Engineer: The surface this nanobody covers combines helices, strands and an acidic loop on a DUF6573 family protein from the Bacillus cereus group.

Target sequence: MNSLFGPAIHTYTRAEAIADGSLIDISNTAKEAGITIPIAITKRVFDFMVDNESEKDPVAMDWKTYDICSMLVYAAKRLPGNSEMLYPIVRICNGEESNVNLKATILGGDNGEPVFTVSLPDED

Starting nanobody: EVQLVESGGGLVQPGGSLRLSCAASGREEEPLGMGWFRQAPGKGRELVASIYLRGGGIYYPDSVEGRFTISRDNAKRMVYLQMNSLRAEDTAVYYCAARFRDDSGFLRRYWGQGTQVTVSS

This is the structural model for those sequences.
Amino acid sequence: MNSLFGPAIHTYTRAEAIADGSLIDISNTAKEAGITIPIAITKRVFDFMVDNESEKDPVAMDWKTYDICSMLVYAAKRLPGNSEMLYPIVRICNGEESNVNLKATILGGDNGEPVFTVSLPDED
Amino acid sequence: EVQLVESGGGLVQPGGSLRLSCAASGREEEPLGMGWFRQAPGKGRELVASIYLRGGGIYYPDSVEGRFTISRDNAKRMVYLQMNSLRAEDTAVYYCAARFRDDSGFLRRYWGQGTQVTVSS
């Protein structure tokens, strides 16, 4: 069947995931931390780590987002090599602090460029 | 070691003003965020102003918006809280807080010792 190679009309793109809110693009904040490739966090990471307070303080959301990026940089310098890594970070929620892990994955983006996605360790 | 030192508290009449100051020291890098919290007797600490020092974003809860202003002086490593139109319900111990990285790179919150603000006739 010569038409088997038609366009992949059911492919869910990274751009679509950002547009529908399944991924949140944090690349602008990531530049401040020294990350020069595109980076996004999953909705679950956003809710768990960033927008996790009963009072919505955009200043706190900014530095929580920055911390996700900067801790990835710290970890990547100490744990080189893999396309997937866990890294520790402090979760701050309503004044409580706990140690948690995030998962960072480097994969090809929609145009084959390297991109970071940060997710919870149990997200697949 | 990170130290935060507040000053500027005192007794003031309703409608008056005070300016609180917070000096941060003990780390080479600037903190990621700073804020002012207050704690009235028998209550928990509540946020009254915050600033994201890398991006300059500022937030106030509704209870103080329009009356309180947070600002900074990077040259002196100082953060200020200008409190205008003070009311009796603003009476509290005011704490400076800052987020710095510890020696392991983790972001931690540090508190000052607090400064008393009393609004009374």

Analyst: Every structure and effect here is computed; none is measured. Numbering is sequential along each chain, not an antibody scheme. The binder's CDR2 meets the target's loop and helix around Asp57 and Val59, CDR1 touches target Trp63, and CDR3 reaches the strands.

Engineer: Each mutant alters the incumbent, the best binder so far. What does Tyr52→Phe + Arg109→Lys do?

Analyst: Predicted binding is essentially unchanged. In CDR2, Phe52 loses the hydrogen bond to target Glu32 but keeps Asp62 and Trp63 and adds Tyr66, perhaps compensating. CDR3 position 109 only grazes the target either way. Neither mutation is kept.

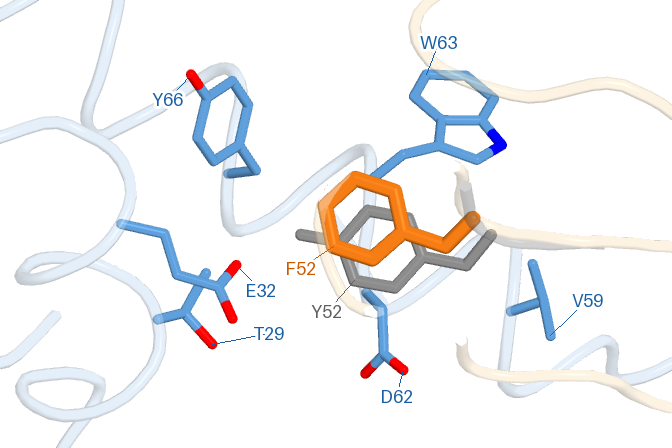
Tyr52→Phe near target Glu32 and Trp63, with the old side chain gray, the new orange and target residues blue. Throughout, dashed lines are the polar contacts of just the one model drawn; the text goes by what most predictions agree on, which may be fewer bonds.

Engineer: And Ile51→Tyr + Leu107→His?

Analyst: It is predicted to bind worse, with no reliable pose. Ile51 in CDR2 only brushes target Val59, while Leu107 in CDR3 lies against target Trp63 and Asp67. Either larger ring might fit poorly.

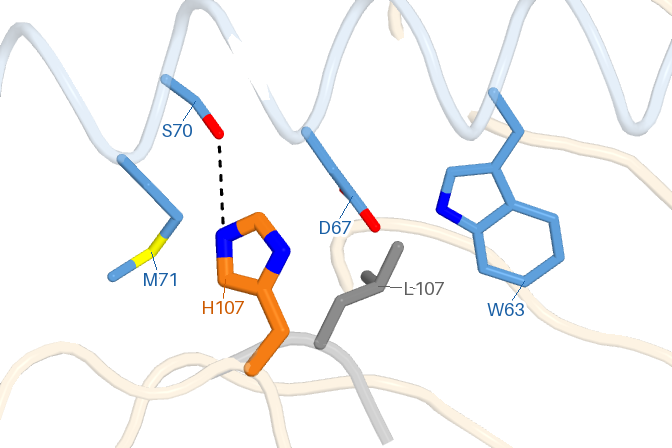
Leu107→His near target Trp63 and Asp67.

Engineer: What about Ile51→Thr + Arg108→His?

Analyst: Predicted binding is far worse. Arg108 in CDR3 forms a salt bridge with target Glu97, which shorter, mostly neutral histidine may not replace. But the placement is uncertain, and Thr51 could contribute.

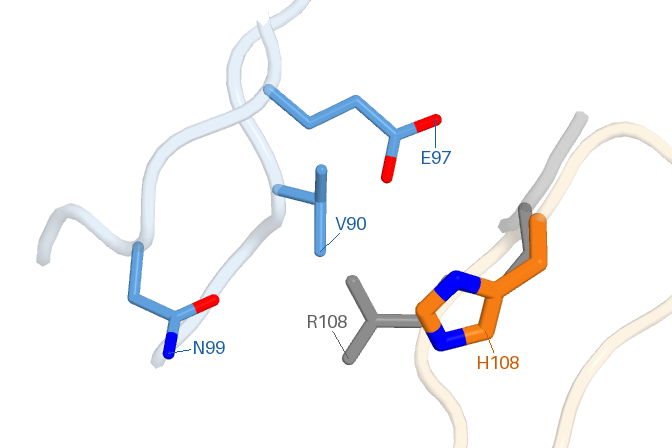
Arg108→His near target Val90 and Glu97.

Engineer: How does Tyr52→Phe + Arg54→Gln fare?

Analyst: Worse, by prediction, and without a dependable pose. Tyr52 and Arg54 in CDR2 both bond to target Glu32. Removing the hydroxyl and the charge together may weaken that attachment.

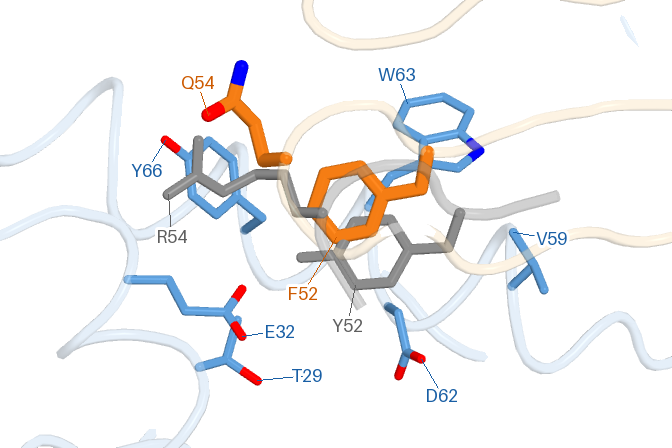
Tyr52→Phe + Arg54→Gln near target Glu32 and Tyr66.

Engineer: Take Gly105→Arg + Phe106→Met in CDR3.

Analyst: This mutant is predicted to bind far worse and has no clear placement. Phe106 nestles against target Met71, Pro88, Ile89 and Val90. Flexible methionine may fill that hydrophobic patch poorly, or arginine may crowd the neighbouring helix, which Gly105 skims.

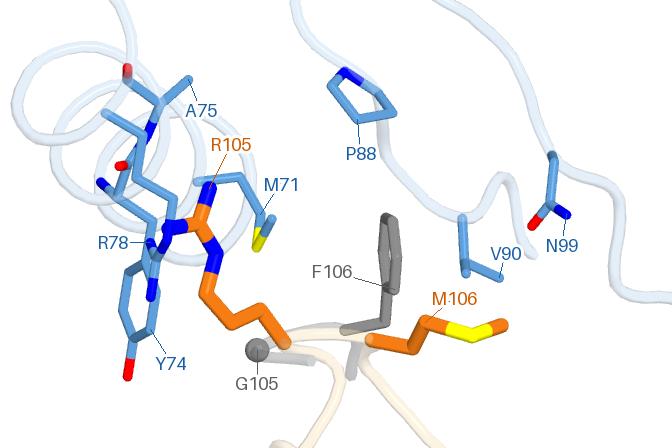
Gly105→Arg + Phe106→Met, overlaid on the incumbent's pose, near target Met71 and Pro88.

Engineer: And Ser50→Ile + Tyr59→Thr in CDR2?

Analyst: The prediction is far worse binding, with the pose unresolved. Ser50 hydrogen-bonds to target Asp57, which isoleucine's side chain cannot do. Tyr59 covers target Glu55, Asp57, Pro58 and Val59, probably too broad a surface for threonine.

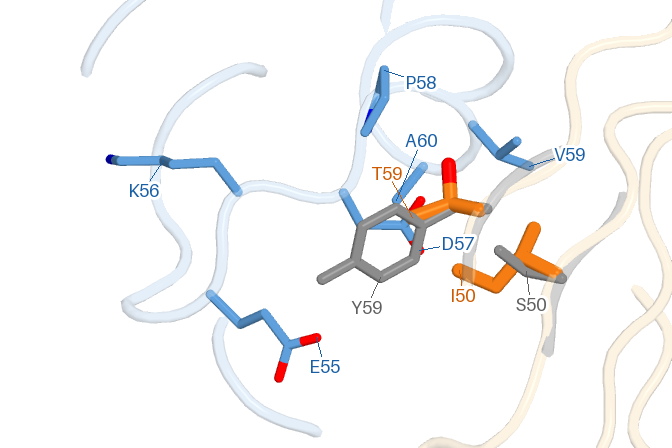
Ser50→Ile + Tyr59→Thr, overlaid on the incumbent's pose, near target Asp57 and Pro58.

Engineer: What comes of Gly33→Leu + Arg108→Glu?

Analyst: Worse predicted binding, and no trustworthy pose. Glu108 would put a negative charge beside target Glu97, plausibly turning attraction into repulsion. Gly33 in CDR1 has no lasting target contact, though leucine could disturb its loop.

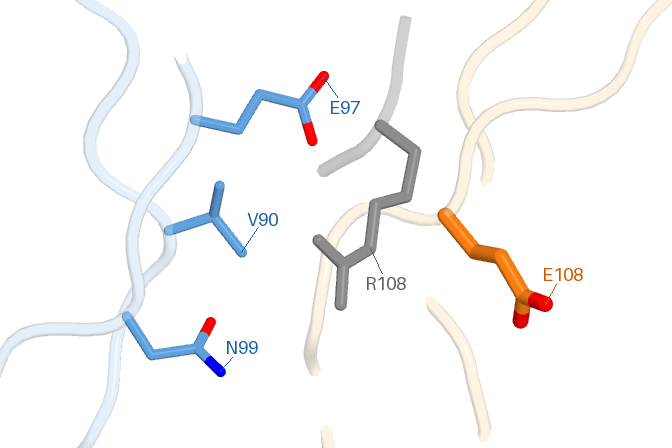
Arg108→Glu near target Glu97 and Asn99.

Engineer: What of Ile58→Phe + Phe106→Tyr?

Analyst: That pair is predicted to bind worse, its placement uncertain. Tyrosine's hydroxyl may be unwelcome in the hydrophobic patch around target Met71. Ile58 in CDR2 hardly reaches target Val59, but its replacement could matter too.

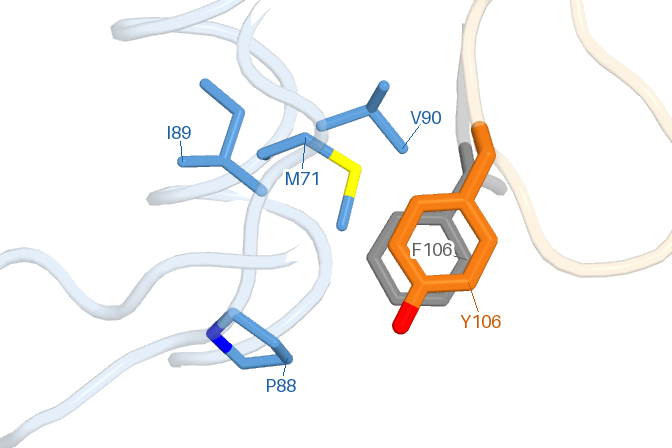
Phe106→Tyr near target Met71, Pro88 and Val90.

Engineer: How about Arg99→Phe + Leu107→Ala in CDR3?

Analyst: It is predicted to bind far better and becomes the incumbent. Phe99 gives up the salt bridge to target Glu97 but still rests on Trp63 and Ile92, nonpolar partners that plausibly suit it. Ala107 withdraws from target Trp63, perhaps making room. Binder Leu47 now touches target Asp57, and the Arg109 backbone bonds to target Glu97, while binder Tyr59 releases target Glu55. Neither mutation earns the credit alone.

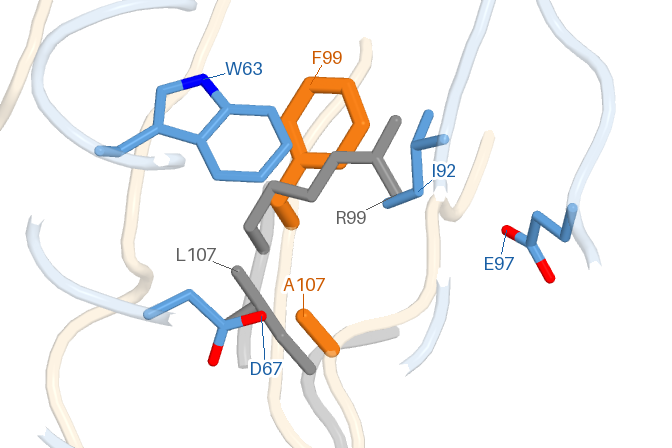
Arg99→Phe + Leu107→Ala near target Trp63, Ile92 and Glu97.

Engineer: From there, Tyr52→Ile + Gly57→Met?

Analyst: Binding is predicted to be far worse, and no firm pose emerges. Isoleucine cannot reproduce Tyr52's hydrogen bond to target Glu32. Gly57 only skims target Val59, yet methionine might strain CDR2.

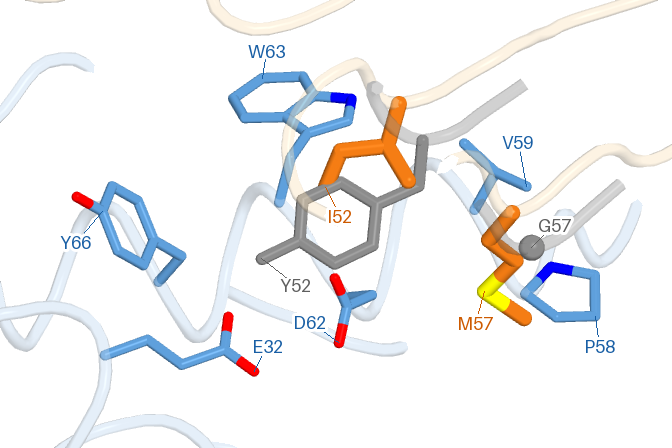
Tyr52→Ile + Gly57→Met near target Glu32, Val59 and Asp62.

Engineer: And Tyr52→Lys + Ile58→Thr?

Analyst: This one is predicted to bind better, so both mutations carry forward. Lys52 leaves target Glu32 and Trp63 to lie against Val59 and form a salt bridge with Asp62. Binder Arg54 also pairs with that aspartate, and binder Tyr59 regains target Glu55. Charge matching is a plausible cause, though Thr58, still peripheral, may help.

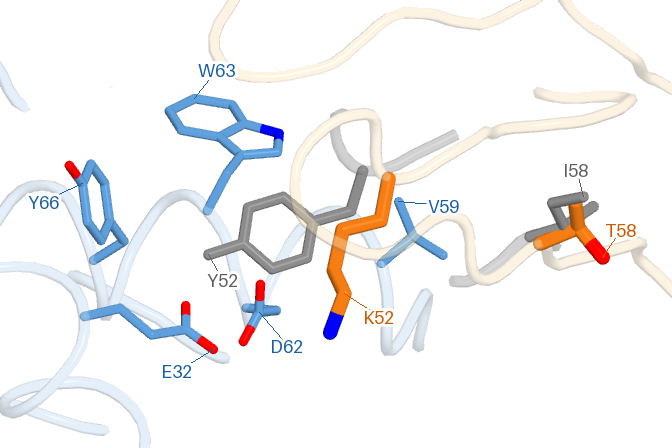
Tyr52→Lys + Ile58→Thr near target Val59 and Asp62.

Engineer: What happens with Lys52→Thr + Gly105→Asp?

Analyst: Predicted binding becomes far worse, with no convincing pose. Threonine cannot keep the salt bridge to target Asp62, and Asp105 would bring bulk and charge near target Met71. Either could be responsible.

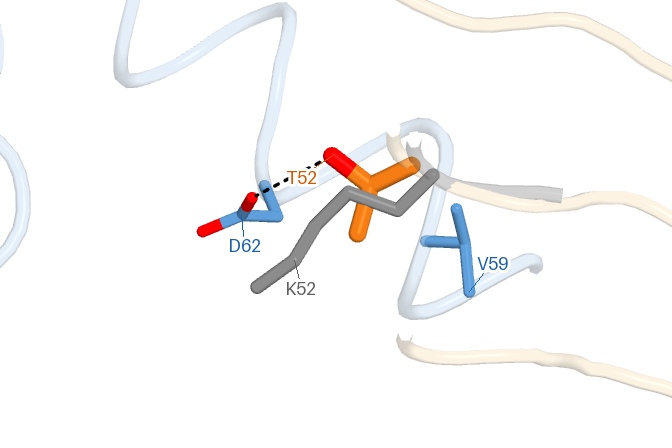
Lys52→Thr near target Val59 and Asp62.

Engineer: What about Tyr59→Phe + Phe99→Ile?

Analyst: Better binding is predicted, making this the incumbent. Phe59 still covers target Glu55, Asp57 and Pro58, without the hydrogen bond. Ile99 keeps target Trp63 but loses Ile92, and binder Leu32 shifts from target Tyr66 to Asp67. These contacts don't explain the gain.

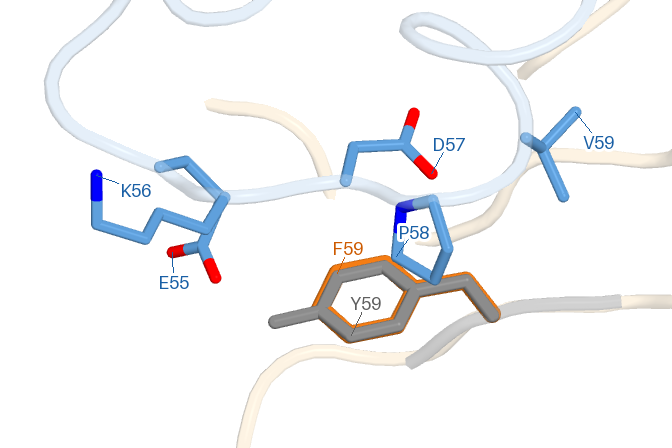
Tyr59→Phe near target Glu55, Asp57 and Pro58.

Engineer: And Gly105→Arg + Arg108→His?

Analyst: It is predicted to bind far worse and cannot be placed reliably. Arg108's salt bridge to target Glu97 is at stake, and arginine replaces the glycine beside target Met71, possibly crowding it.

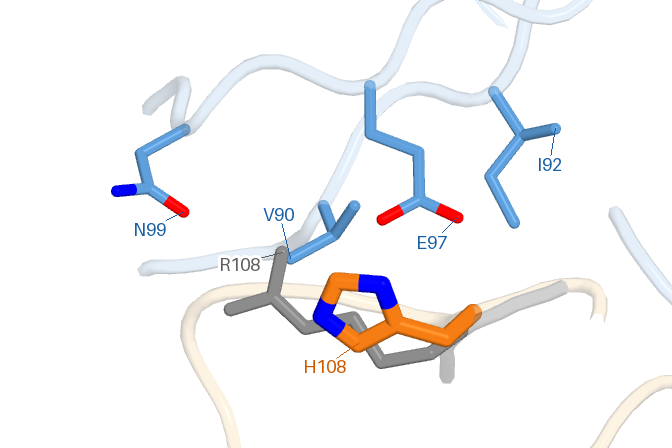
Arg108→His, overlaid on the incumbent's pose, near target Glu97.

Engineer: How does Ile51→Arg + Arg108→His compare?

Analyst: Predicted binding is about level, so the incumbent stays. His108 hydrogen-bonds to target Glu97 and touches Val90, while Arg51 remains marginal. Binder Leu47 gains a backbone bond to target Glu55, but binder Glu46 nears that like charge and Phe59 loses touch with it. Histidine can evidently serve here, casting suspicion on its earlier partners, Thr51 and Arg105.

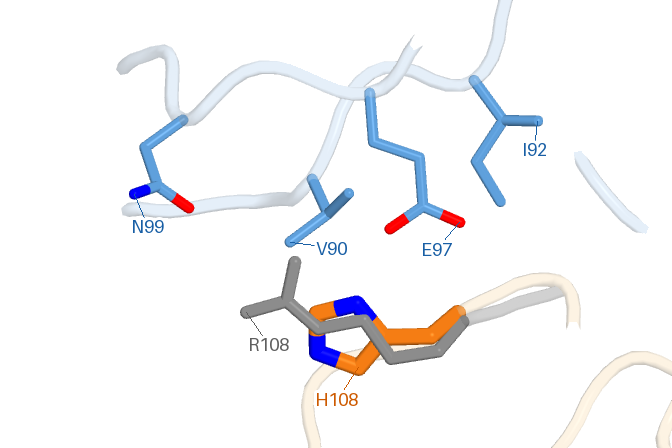
Arg108→His near target Val90 and Glu97.

Engineer: What does Leu32→Gly + Ile51→Val do?

Analyst: The mutant is predicted to bind far worse. Leu32 in CDR1 presses on target Trp63 and Asp67, whereas glycine scarcely reaches Trp63. Binder Phe59 also loses target Glu55. Val51 stays peripheral, so lost leucine packing is the likelier cause.

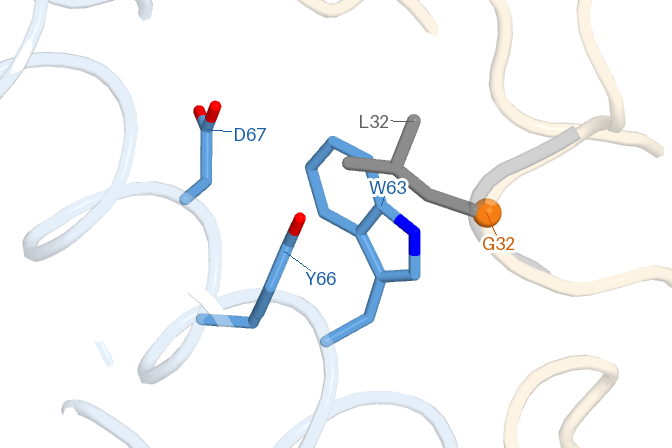
Leu32→Gly near target Trp63 and Asp67.

Engineer: And Ser50→His + Arg109→Tyr?

Analyst: Far worse binding is predicted. His50 keeps the hydrogen bond to target Asp57, and Tyr109 retains contact with target Ile92 and the backbone bond to Glu97. However, binder Leu32 slips from target Trp63 and Asp67 to Tyr66, and binder Leu47 leaves target Asp57. The new rings may shift the binder.

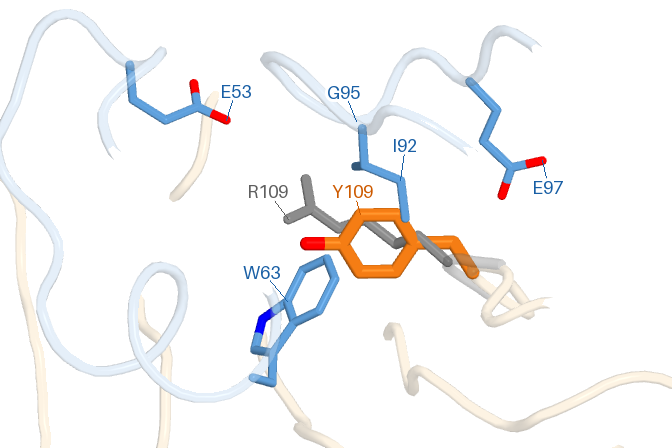
Arg109→Tyr near target Ile92 and Glu97.

Engineer: What about Arg54→Ser + Phe59→Tyr?

Analyst: The prediction barely moves, and the incumbent remains. Ser54 abandons the salt bridges to target Glu32 and Asp62 and the packing on Tyr66, while Tyr59 restores the hydrogen bond to target Glu55. The effects may cancel, or both may be small.

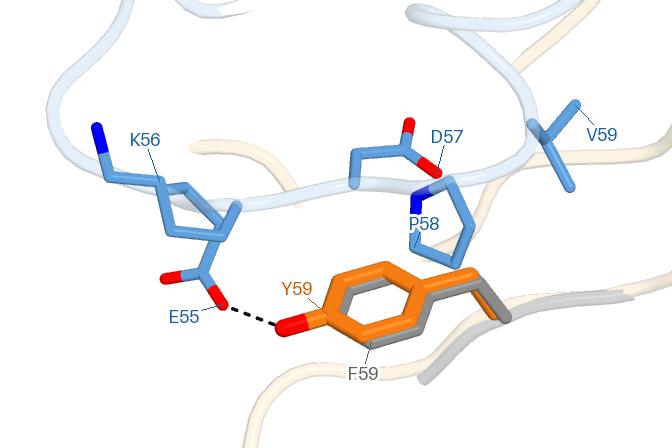
Phe59→Tyr near target Glu55 and Pro58.

Engineer: Which design is best overall?

Analyst: The one carrying Tyr52→Lys + Ile58→Thr + Tyr59→Phe + Arg99→Ile + Leu107→Ala. It is predicted to bind far better than the start, with a confidently modelled interface.

Final nanobody: EVQLVESGGGLVQPGGSLRLSCAASGREEEPLGMGWFRQAPGKGRELVASIKLRGGGTFYPDSVEGRFTISRDNAKRMVYLQMNSLRAEDTAVYYCAAIFRDDSGFARRYWGQGTQVTVSS

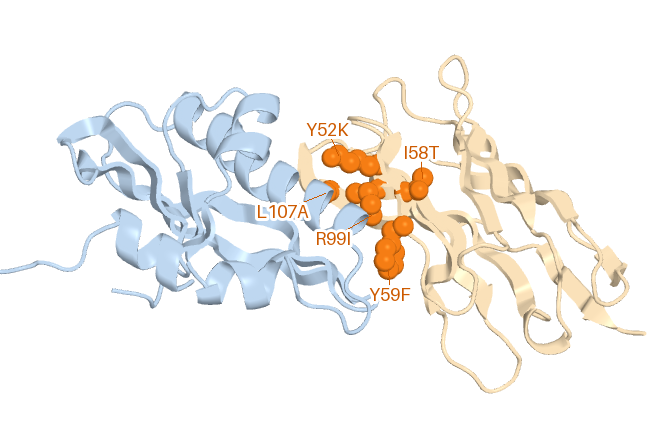
The final complex, target pale blue and binder pale orange, with side chains that differ from the start as orange spheres.

Engineer: So what does this target want?

Analyst: The predictions favor a hydrophobic centre: binder Leu32 and a nonpolar residue at 99 against target Trp63, with small Ala107 nearby, and Phe106 on the Met71 patch. Along the target's acidic loop, they favor small, hydrogen-bonding Ser50 and an aromatic ring at 59.

Around these, binder side chains complement the target's acids: Lys52 near Asp62, Arg101 at Asp67, and arginine or possibly histidine at 108 facing Glu97. Not every salt bridge looks necessary, including those from binder positions 54 and 99.

The predictions discourage stripping Leu32, replacing Phe106, placing an acid at 108, and enlarging Ser50 or glycines 33, 57 and 105. Since mutations come in pairs, each single-position preference remains an inference.